The target is a Sel1 repeat family protein from Pseudomonas mangrovi, and the sequence used here may be a single domain of it. The site lies near the start of the chain, on helices and adjoining loops. The binder is a nanobody, numbered sequentially rather than by an antibody scheme. All structures and binding effects described here come from a prediction model, and none is a laboratory measurement.

Target sequence: MRVALWLLDQPRIGQTMSVKRIAGHLLKTPARQGVVQAQARLGQLLCSDCDNQRDRRIGMQLLRQAARAGDRRASELALRLERKGSCREL

Starting nanobody: QVQLQESGGGLVQAGGSLRLSCAASGRTDGIDNMGWFRQAPGTEREFVAAIIWSGGSTYYADSVKGRFTISIDKAKNTVYLQMNSLKPEDTAVYYCAALVRLPDGSRETYWGQGTQVTVSS

Predicted complex (target, then binder):
């Protein structure tokens, strides 16, 4: 998990598809295990793929789980997405 | 503050091997993890490998998995990248990076200046 967060937080590098793919892979296991920060960050990644409806649904579920557990990033993202579907295509 | 110095780059034929080293100096007691990135001309810097300092867990980009091995020597504050079965597409400047926890609890990423690896066909 720490390496995934480190990669995502690098300016410019963290926005590349290669980093997002690796970080998404690394976050799956801790998210399944209930690690709240992993759920929030993986949820954000899956929701950012505007062309993948299944990933957006799973990402939103993860964001809601993390928000219920008190994660502020997840709470803010879930609110924004529910209010106006702020995926970049809308 | 932490200083990172890469070494071990050079010219090698396809199928060959190189071992990169990165020595950390300065305030090194806060190192959380270290890693290697690379950048070929005209491309974005990309992730290669990382290692957690305390537990030694390793992570690799798909393009290098099975060919490259990251390791550490804690006594020397040094991370290594053993690169086997090199391909021309591995040609890049290789950068060492460290995530360091500062005394105030924040974390900073430090970068080396890079070492050139050139793989000829």
């Amino acid at each position: 998990m720490r390496v995934a967060l480190w990669l995502l937080d690098q300016p410019r590098i963290g926005q590349t598809m290669s980093v997002k793919r690796i970080a998404g892979h690394l976050l799956k296991t801790p998210a399944r295990q209930g690690v709240v920060q992993a759920q929030a960050r993986l949820g954000q990644l899956l929701c950012s793929d505007c062309d993948n409806q299944r990933d957006r649904r799973i990402g939103m579920q993860l964001l809601r789980q993390a928000a219920r557990a008190g994660d502020r990033r997840a709470s803010e993202l879930a609110l924004r997405l529910e209010r106006k579907g702020s995926c970049r295509e809308l | 503050q932490v200083q990172l110095q890469e070494s071990g780059g050079g010219l090698v034929q396809a199928g060959g091997s190189l071992r990169l080293s990165c020595a950390a100096s300065g305030r090194t007691d806060g190192i959380d993890n270290m890693g290697w990135f690379r950048q070929a001309p005209g491309t974005e810097r990309e992730f290669v490998a990382a290692i957690i300092w305390s537990g030694g867990s390793t992570y690799y980009a798909d393009s290098v998995k099975g060919r490259f091995t990251i390791s550490i020597d804690k006594a020397k504050n040094t991370v290594y990248l053993q690169m086997n079965s090199l391909k021309p597409e591995d040609t890049a400047v290789y950068y060492c990076a460290a995530l360091v926890r500062l005394p105030d609890g924040s974390r900073e990423t430090y970068w080396g200046q890079g070492t050139q690896v050139t793989v000829s066909s």

At the outset, binder Asn33, Phe37, Ala97, Leu99 and Thr109 surround target Trp6. Binder Asp32 forms a salt bridge with target Arg2, the CDR2 loop covers target Val3, and framework residues meet target Leu7, Ile13, Thr16 and Ile22. Mutations are always in the binder. Each candidate is compared with the parent, meaning the best design so far.

We begin with M34A, in CDR1, which is predicted to be tolerated, with no real gain or loss. Methionine only grazes target Trp6, and so does alanine, suggesting that the long side chain adds little to the interface. The starting design remains the parent.

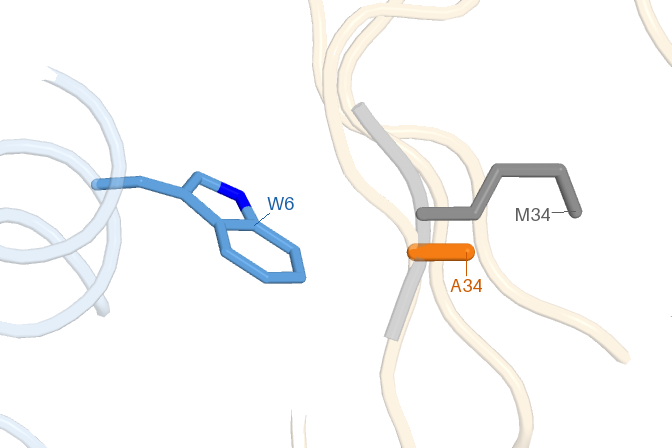
M34A beside target Trp6, with the old side chain in gray, the new one in orange and target residues in blue. Throughout, dashed lines are the polar contacts of just the one model drawn; only those that persist from model to model count as bonds in the text.

I52W, in CDR2, is computed to be about neutral. Isoleucine rests against target Val3, whereas the larger tryptophan hardly reaches it. A bigger hydrophobic side chain does not necessarily make more contact, and the mutation is not kept.

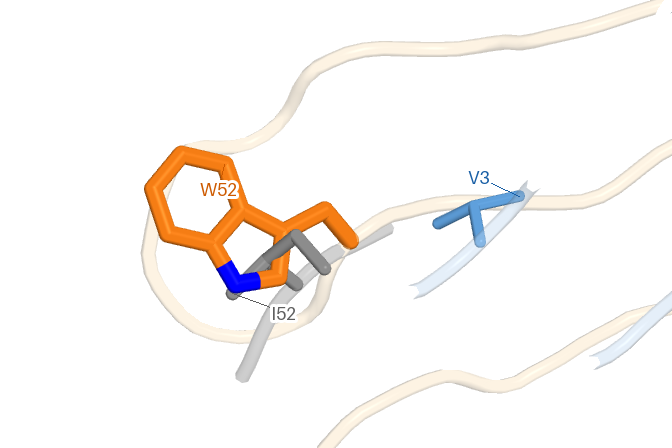
I52W with target Val3.

Together, G35A in CDR1 and L99E in CDR3 are expected to help. Alanine adds a methyl group against target Trp6, which glycine only brushed, and glutamate maintains the contact leucine made with that ring. Elsewhere, binder Phe47 gains a backbone hydrogen bond to target Ser18, while binder Phe37 leaves Trp6. A closer fit around the ring may explain the gain, though neither mutation can be credited separately. This candidate becomes the parent.

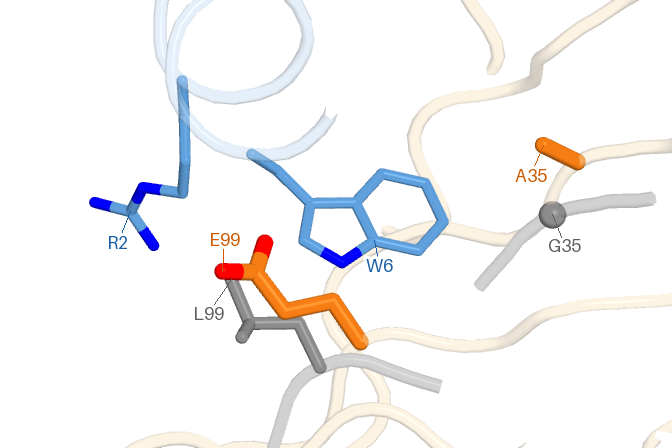
G35A and L99E with target Arg2 and Trp6.

The CDR3 pair E99K and T109Y is predicted to be severely damaging. In the parent, both positions touch target Trp6, and Thr109 hydrogen-bonds to Trp6 and Gln10. The candidate has no reliable placement on the target. Lysine puts positive charge near target Arg2 and tyrosine needs much more room than threonine, so either could be responsible.

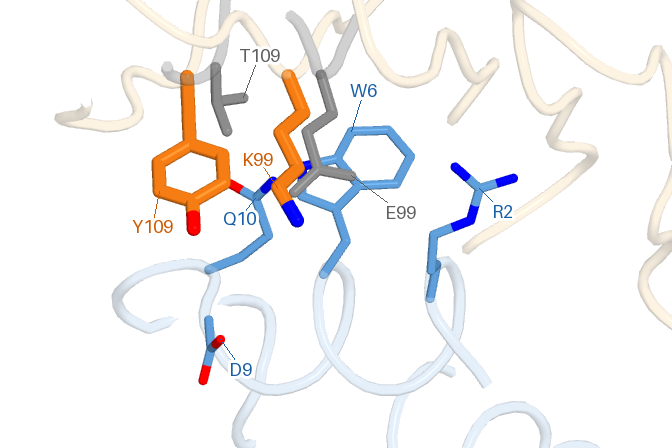
E99K and T109Y with target Arg2, Trp6, Asp9 and Gln10.

E99T alone is expected to hurt greatly. Glutamate lies along target Trp6, but with threonine the model cannot settle on a complex. A short side chain that branches close to the backbone may be unable to cover the ring in the same way.

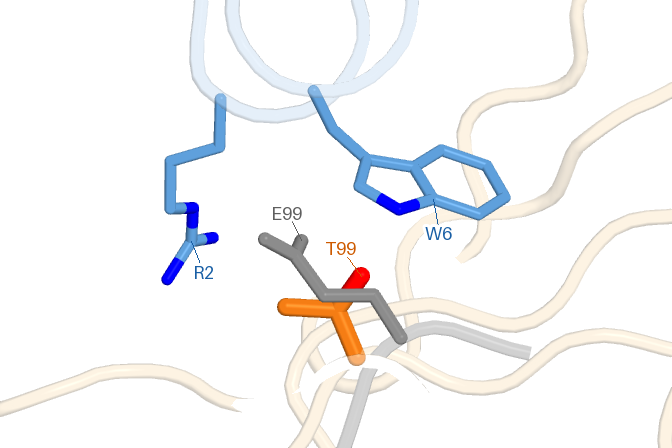
E99T with target Arg2 and Trp6.

With T109D, the nanobody is far less likely to bind, by the model, and no dependable pose emerges. Threonine offers target Trp6 and Gln10 both hydrogen bonding and a small nonpolar surface. Aspartate has neither its hydroxyl nor its methyl, and its charge is probably costly to bury.

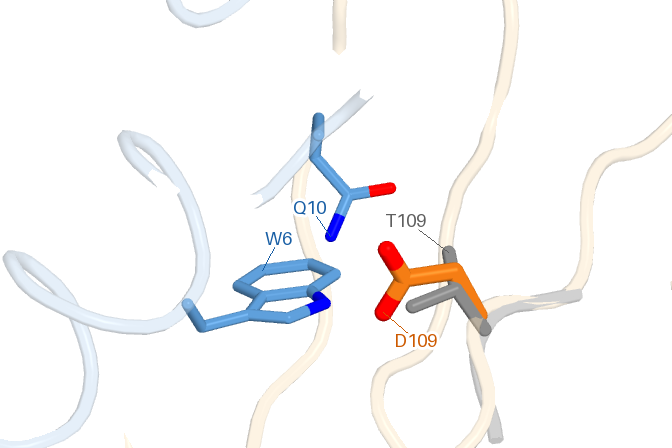
T109D laid onto the parent's pose, with target Trp6 and Gln10.

Combining R101P and T109L in CDR3 is computed to be highly unfavorable. Proline removes a positive charge near target Arg2, which might seem useful, but it also constrains the loop. Leucine cannot make threonine's side-chain hydrogen bonds to target Trp6 and Gln10. The binding mode becomes uncertain, and the two effects cannot be separated.

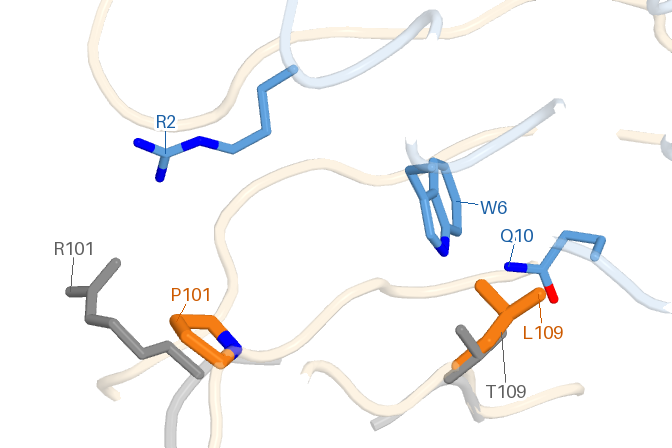
R101P and T109L laid onto the parent's pose, with target Arg2, Trp6 and Gln10.

A35F, in CDR1, is expected to hurt badly. Phenylalanine keeps alanine's contact with target Trp6 and also reaches target Leu7. However, binder Asn33 and Ala97 lose Trp6, and binder Thr109 no longer sits snugly against Gln10. The ring seems to wedge its neighbors away from the target, costing more than it adds.

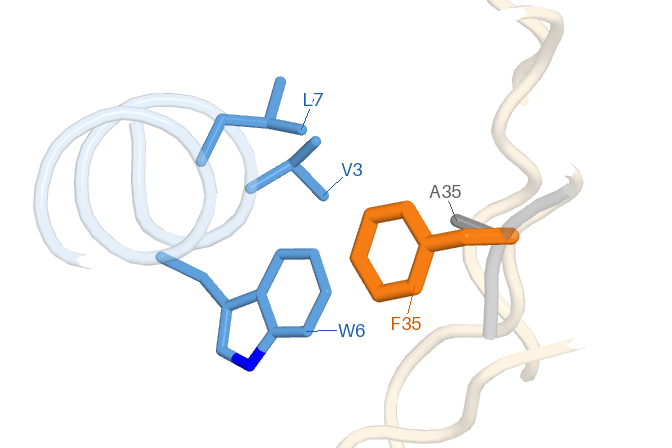
A35F with target Val3, Trp6 and Leu7.

E99D with T109G is predicted to be very damaging. Aspartate preserves the negative charge but is one carbon shorter, and glycine removes the side chain that meets target Trp6 and Gln10. No convincing complex results. Charge at position 99 is therefore not enough in this pairing, although the glycine alone could account for the loss.

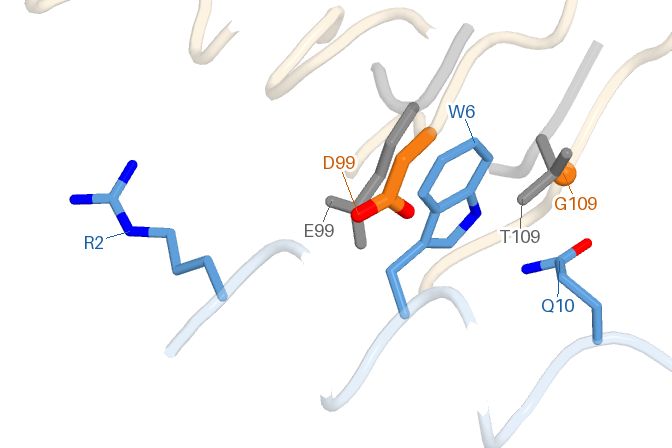
E99D and T109G with target Arg2, Trp6 and Gln10.

N33L in CDR1, paired with E99L, is computed to be unfavorable. Both leucines touch target Trp6, as their polar predecessors did. Binder Phe37 regains that ring and binder Arg107 moves away from the like charge of target Arg2, but the backbone hydrogen bond from binder Phe47 to target Ser18 disappears. Making the surroundings of Trp6 more hydrophobic brings no net benefit here.

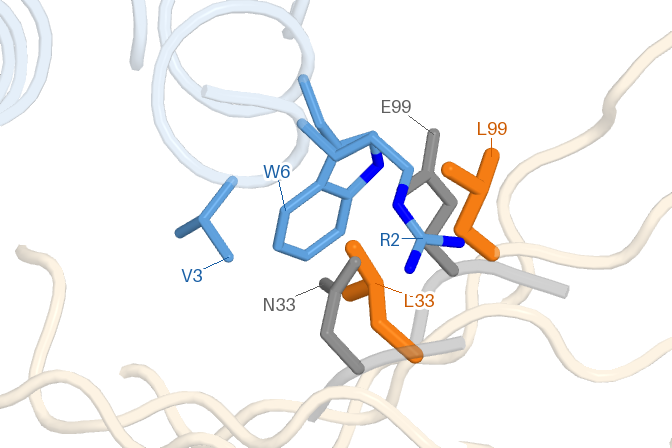
N33L and E99L with target Arg2, Val3 and Trp6.

A50E, in CDR2, leaves the design much less likely to bind, by the model. The parent's alanine makes only glancing contact with target Val3, yet glutamate yields no trustworthy pose. It probably forces a charge into the nonpolar patch of target Val3, Leu7 and Leu26. A position with little contact can still be tightly restricted.

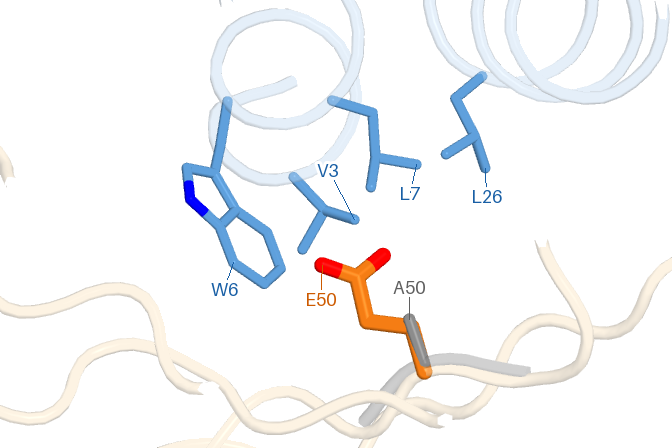
A50E laid onto the parent's pose, with target Val3, Trp6, Leu7 and Leu26.

E99L and R107L, both in CDR3, are expected to hurt. Leu99 still meets target Trp6. Leu107 sheds the like-charge pairing with target Arg2 but finds no lasting contact, while binder Asp32 lies closer against Arg2. The Phe47 hydrogen bond to target Ser18 is again lost. Both candidates that restore Leu99 lack it, hinting that Glu99 influences how the whole nanobody sits.

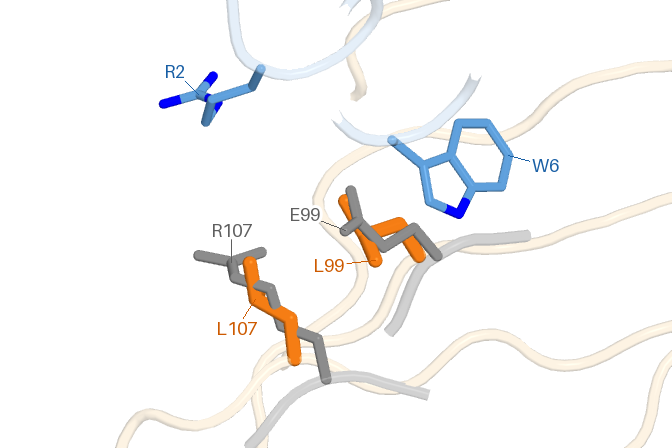
E99L and R107L with target Arg2 and Trp6.

E99V with R107W is computed to be strongly unfavorable. Valine replaces the glutamate on target Trp6, and tryptophan replaces the positive charge near target Arg2. The model finds no clear docking arrangement. Valine has the same branched shape as threonine and may share its difficulty, but the bulky tryptophan could also contribute.

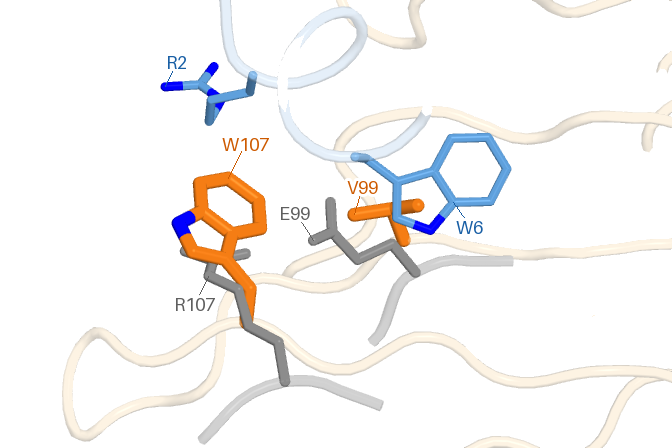
E99V and R107W with target Arg2 and Trp6.

T109I is predicted to be severely damaging, and its position on the target cannot be established. Isoleucine keeps threonine's branching but swaps the hydroxyl for an ethyl group. Shape alone thus appears insufficient beside target Trp6 and Gln10, where hydrogen bonding, small size or both seem to matter.

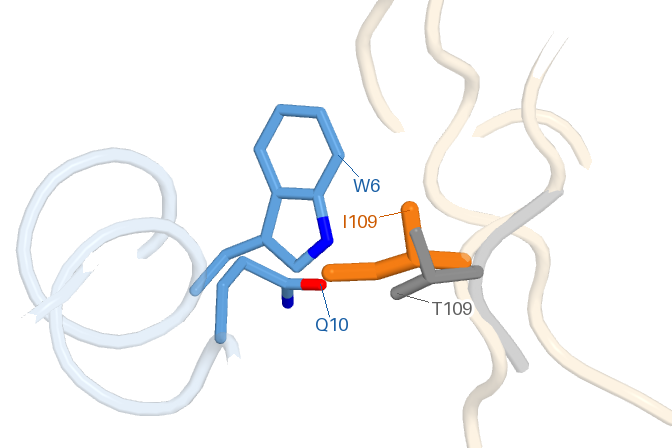
T109I laid onto the parent's pose, with target Trp6 and Gln10.

T109N is expected to hurt, though less than the other replacements at this position. Asparagine retains the hydrogen bonds to target Trp6 and Gln10 and stays against Gln10, but loses the close fit with Trp6. The comparison suggests that neutral hydrogen bonding sustains the pose, while threonine's methyl adds useful nonpolar contact.

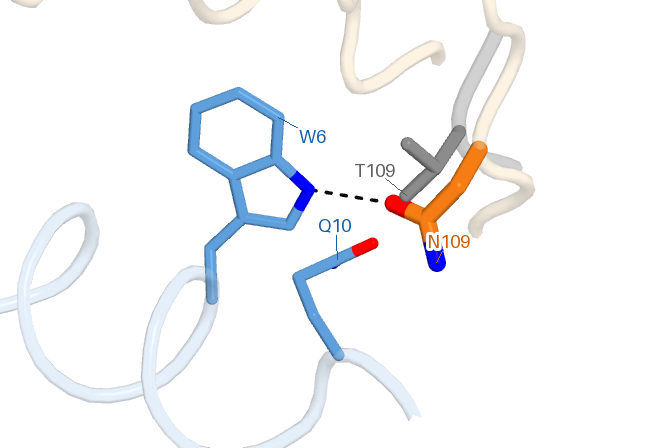
T109N with target Trp6 and Gln10.

The candidate carrying D32L in CDR1 and E99I is far less likely to bind, by the model. Leucine cannot form Asp32's salt bridge with target Arg2, and isoleucine puts another branched residue where glutamate met target Trp6. Two negative charges go at once and the pose is unresolved, so the value of the salt bridge itself remains unknown.

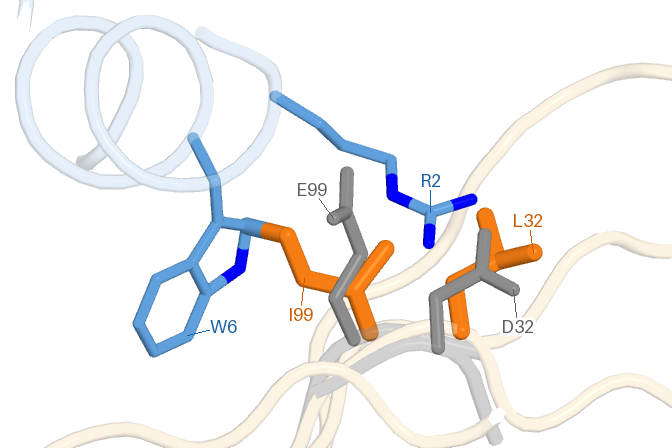
D32L and E99I with target Arg2 and Trp6.

E99T with R107Y is computed to be very unfavorable, again without a credible complex. Tyrosine removes the positive charge near target Arg2, while threonine displaces the glutamate from target Trp6. E99T alone already produces a large predicted loss, so we learn only that Tyr107 does not rescue it.

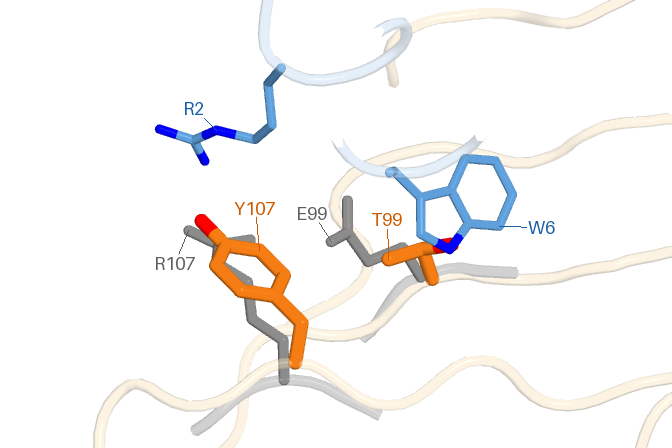
E99T and R107Y laid onto the parent's pose, with target Arg2 and Trp6.

I52T, in CDR2, is predicted to be advantageous. The smaller, more polar threonine gives up most of isoleucine's contact with target Val3, while binder Phe37 gains a contact with target Val19. A small shift in seating is plausible, but the local contacts do not explain the gain, since tryptophan also loosened the Val3 contact without benefit. This candidate becomes the parent.

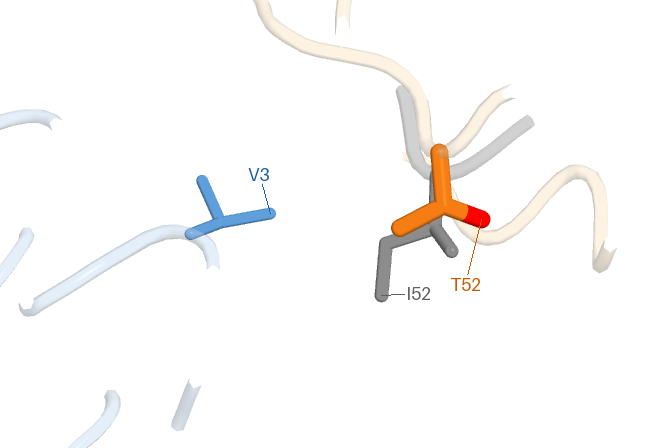
I52T with target Val3.

Y59F in CDR2, together with E99W, is expected to hurt substantially. Phenylalanine preserves tyrosine's contacts with target Val3 and Leu26. In this parent, Glu99 forms a salt bridge with target Arg2 as well as touching Trp6. Tryptophan touches both but cannot pair charges, and binder Phe37 loses target Val19. The missing salt bridge is the likelier cause, though Y59F is not tested alone.

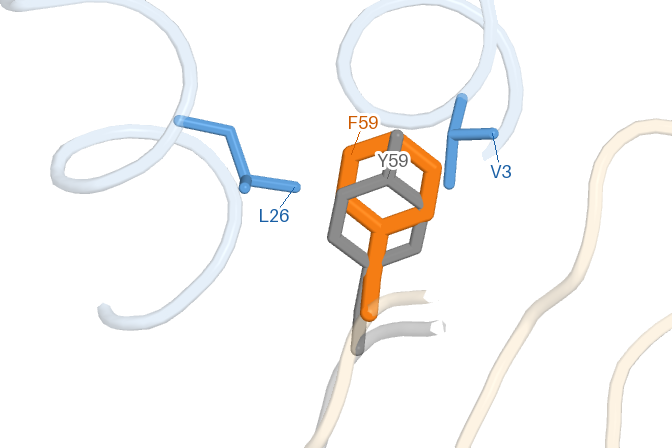
Y59F with target Val3 and Leu26.

The best design overall carries G35A, I52T and L99E. It is predicted to be much more likely to bind than the start, although confidence in its modelled interface is only moderate.

Final nanobody: QVQLQESGGGLVQAGGSLRLSCAASGRTDGIDNMAWFRQAPGTEREFVAAITWSGGSTYYADSVKGRFTISIDKAKNTVYLQMNSLKPEDTAVYYCAAEVRLPDGSRETYWGQGTQVTVSS

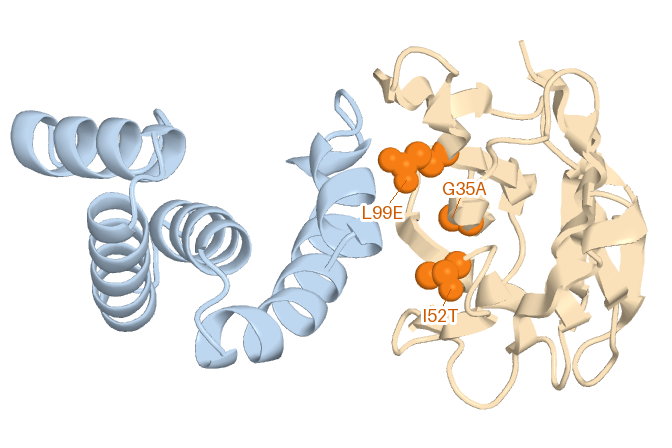
The final complex, with the target in pale blue, the binder in pale orange and side chains that differ from the start as orange spheres.

The predictions favor a binder that fits closely around target Trp6, using Asn33, Ala35, Ala97, Glu99 and Thr109. Position 35 suits a small side chain. Position 109 suits a small, neutral one that both hydrogen-bonds and makes nonpolar contact, with threonine the best of those tried. At position 99 they favor glutamate, which is long enough to lie along Trp6 and, in the final design, pair with target Arg2.

The rest of the modelled interface is largely hydrophobic. Binder Phe37, Phe47 and Trp111 cover target Leu7, Ile13, Val19 and Ile22 between them, Phe47 adds its backbone hydrogen bond to Ser18, and binder Tyr59 covers Val3 and Leu26. These aromatic roles are read from the structure, as no single mutation tests them. Position 52 does best with threonine and needs little direct contact.

The predictions argue against bulk at binder position 35, glutamate at 50, short branched residues at 99, and acidic or purely hydrophobic residues at 109. They also give no support to trading away Glu99 while removing the like charge at Arg107.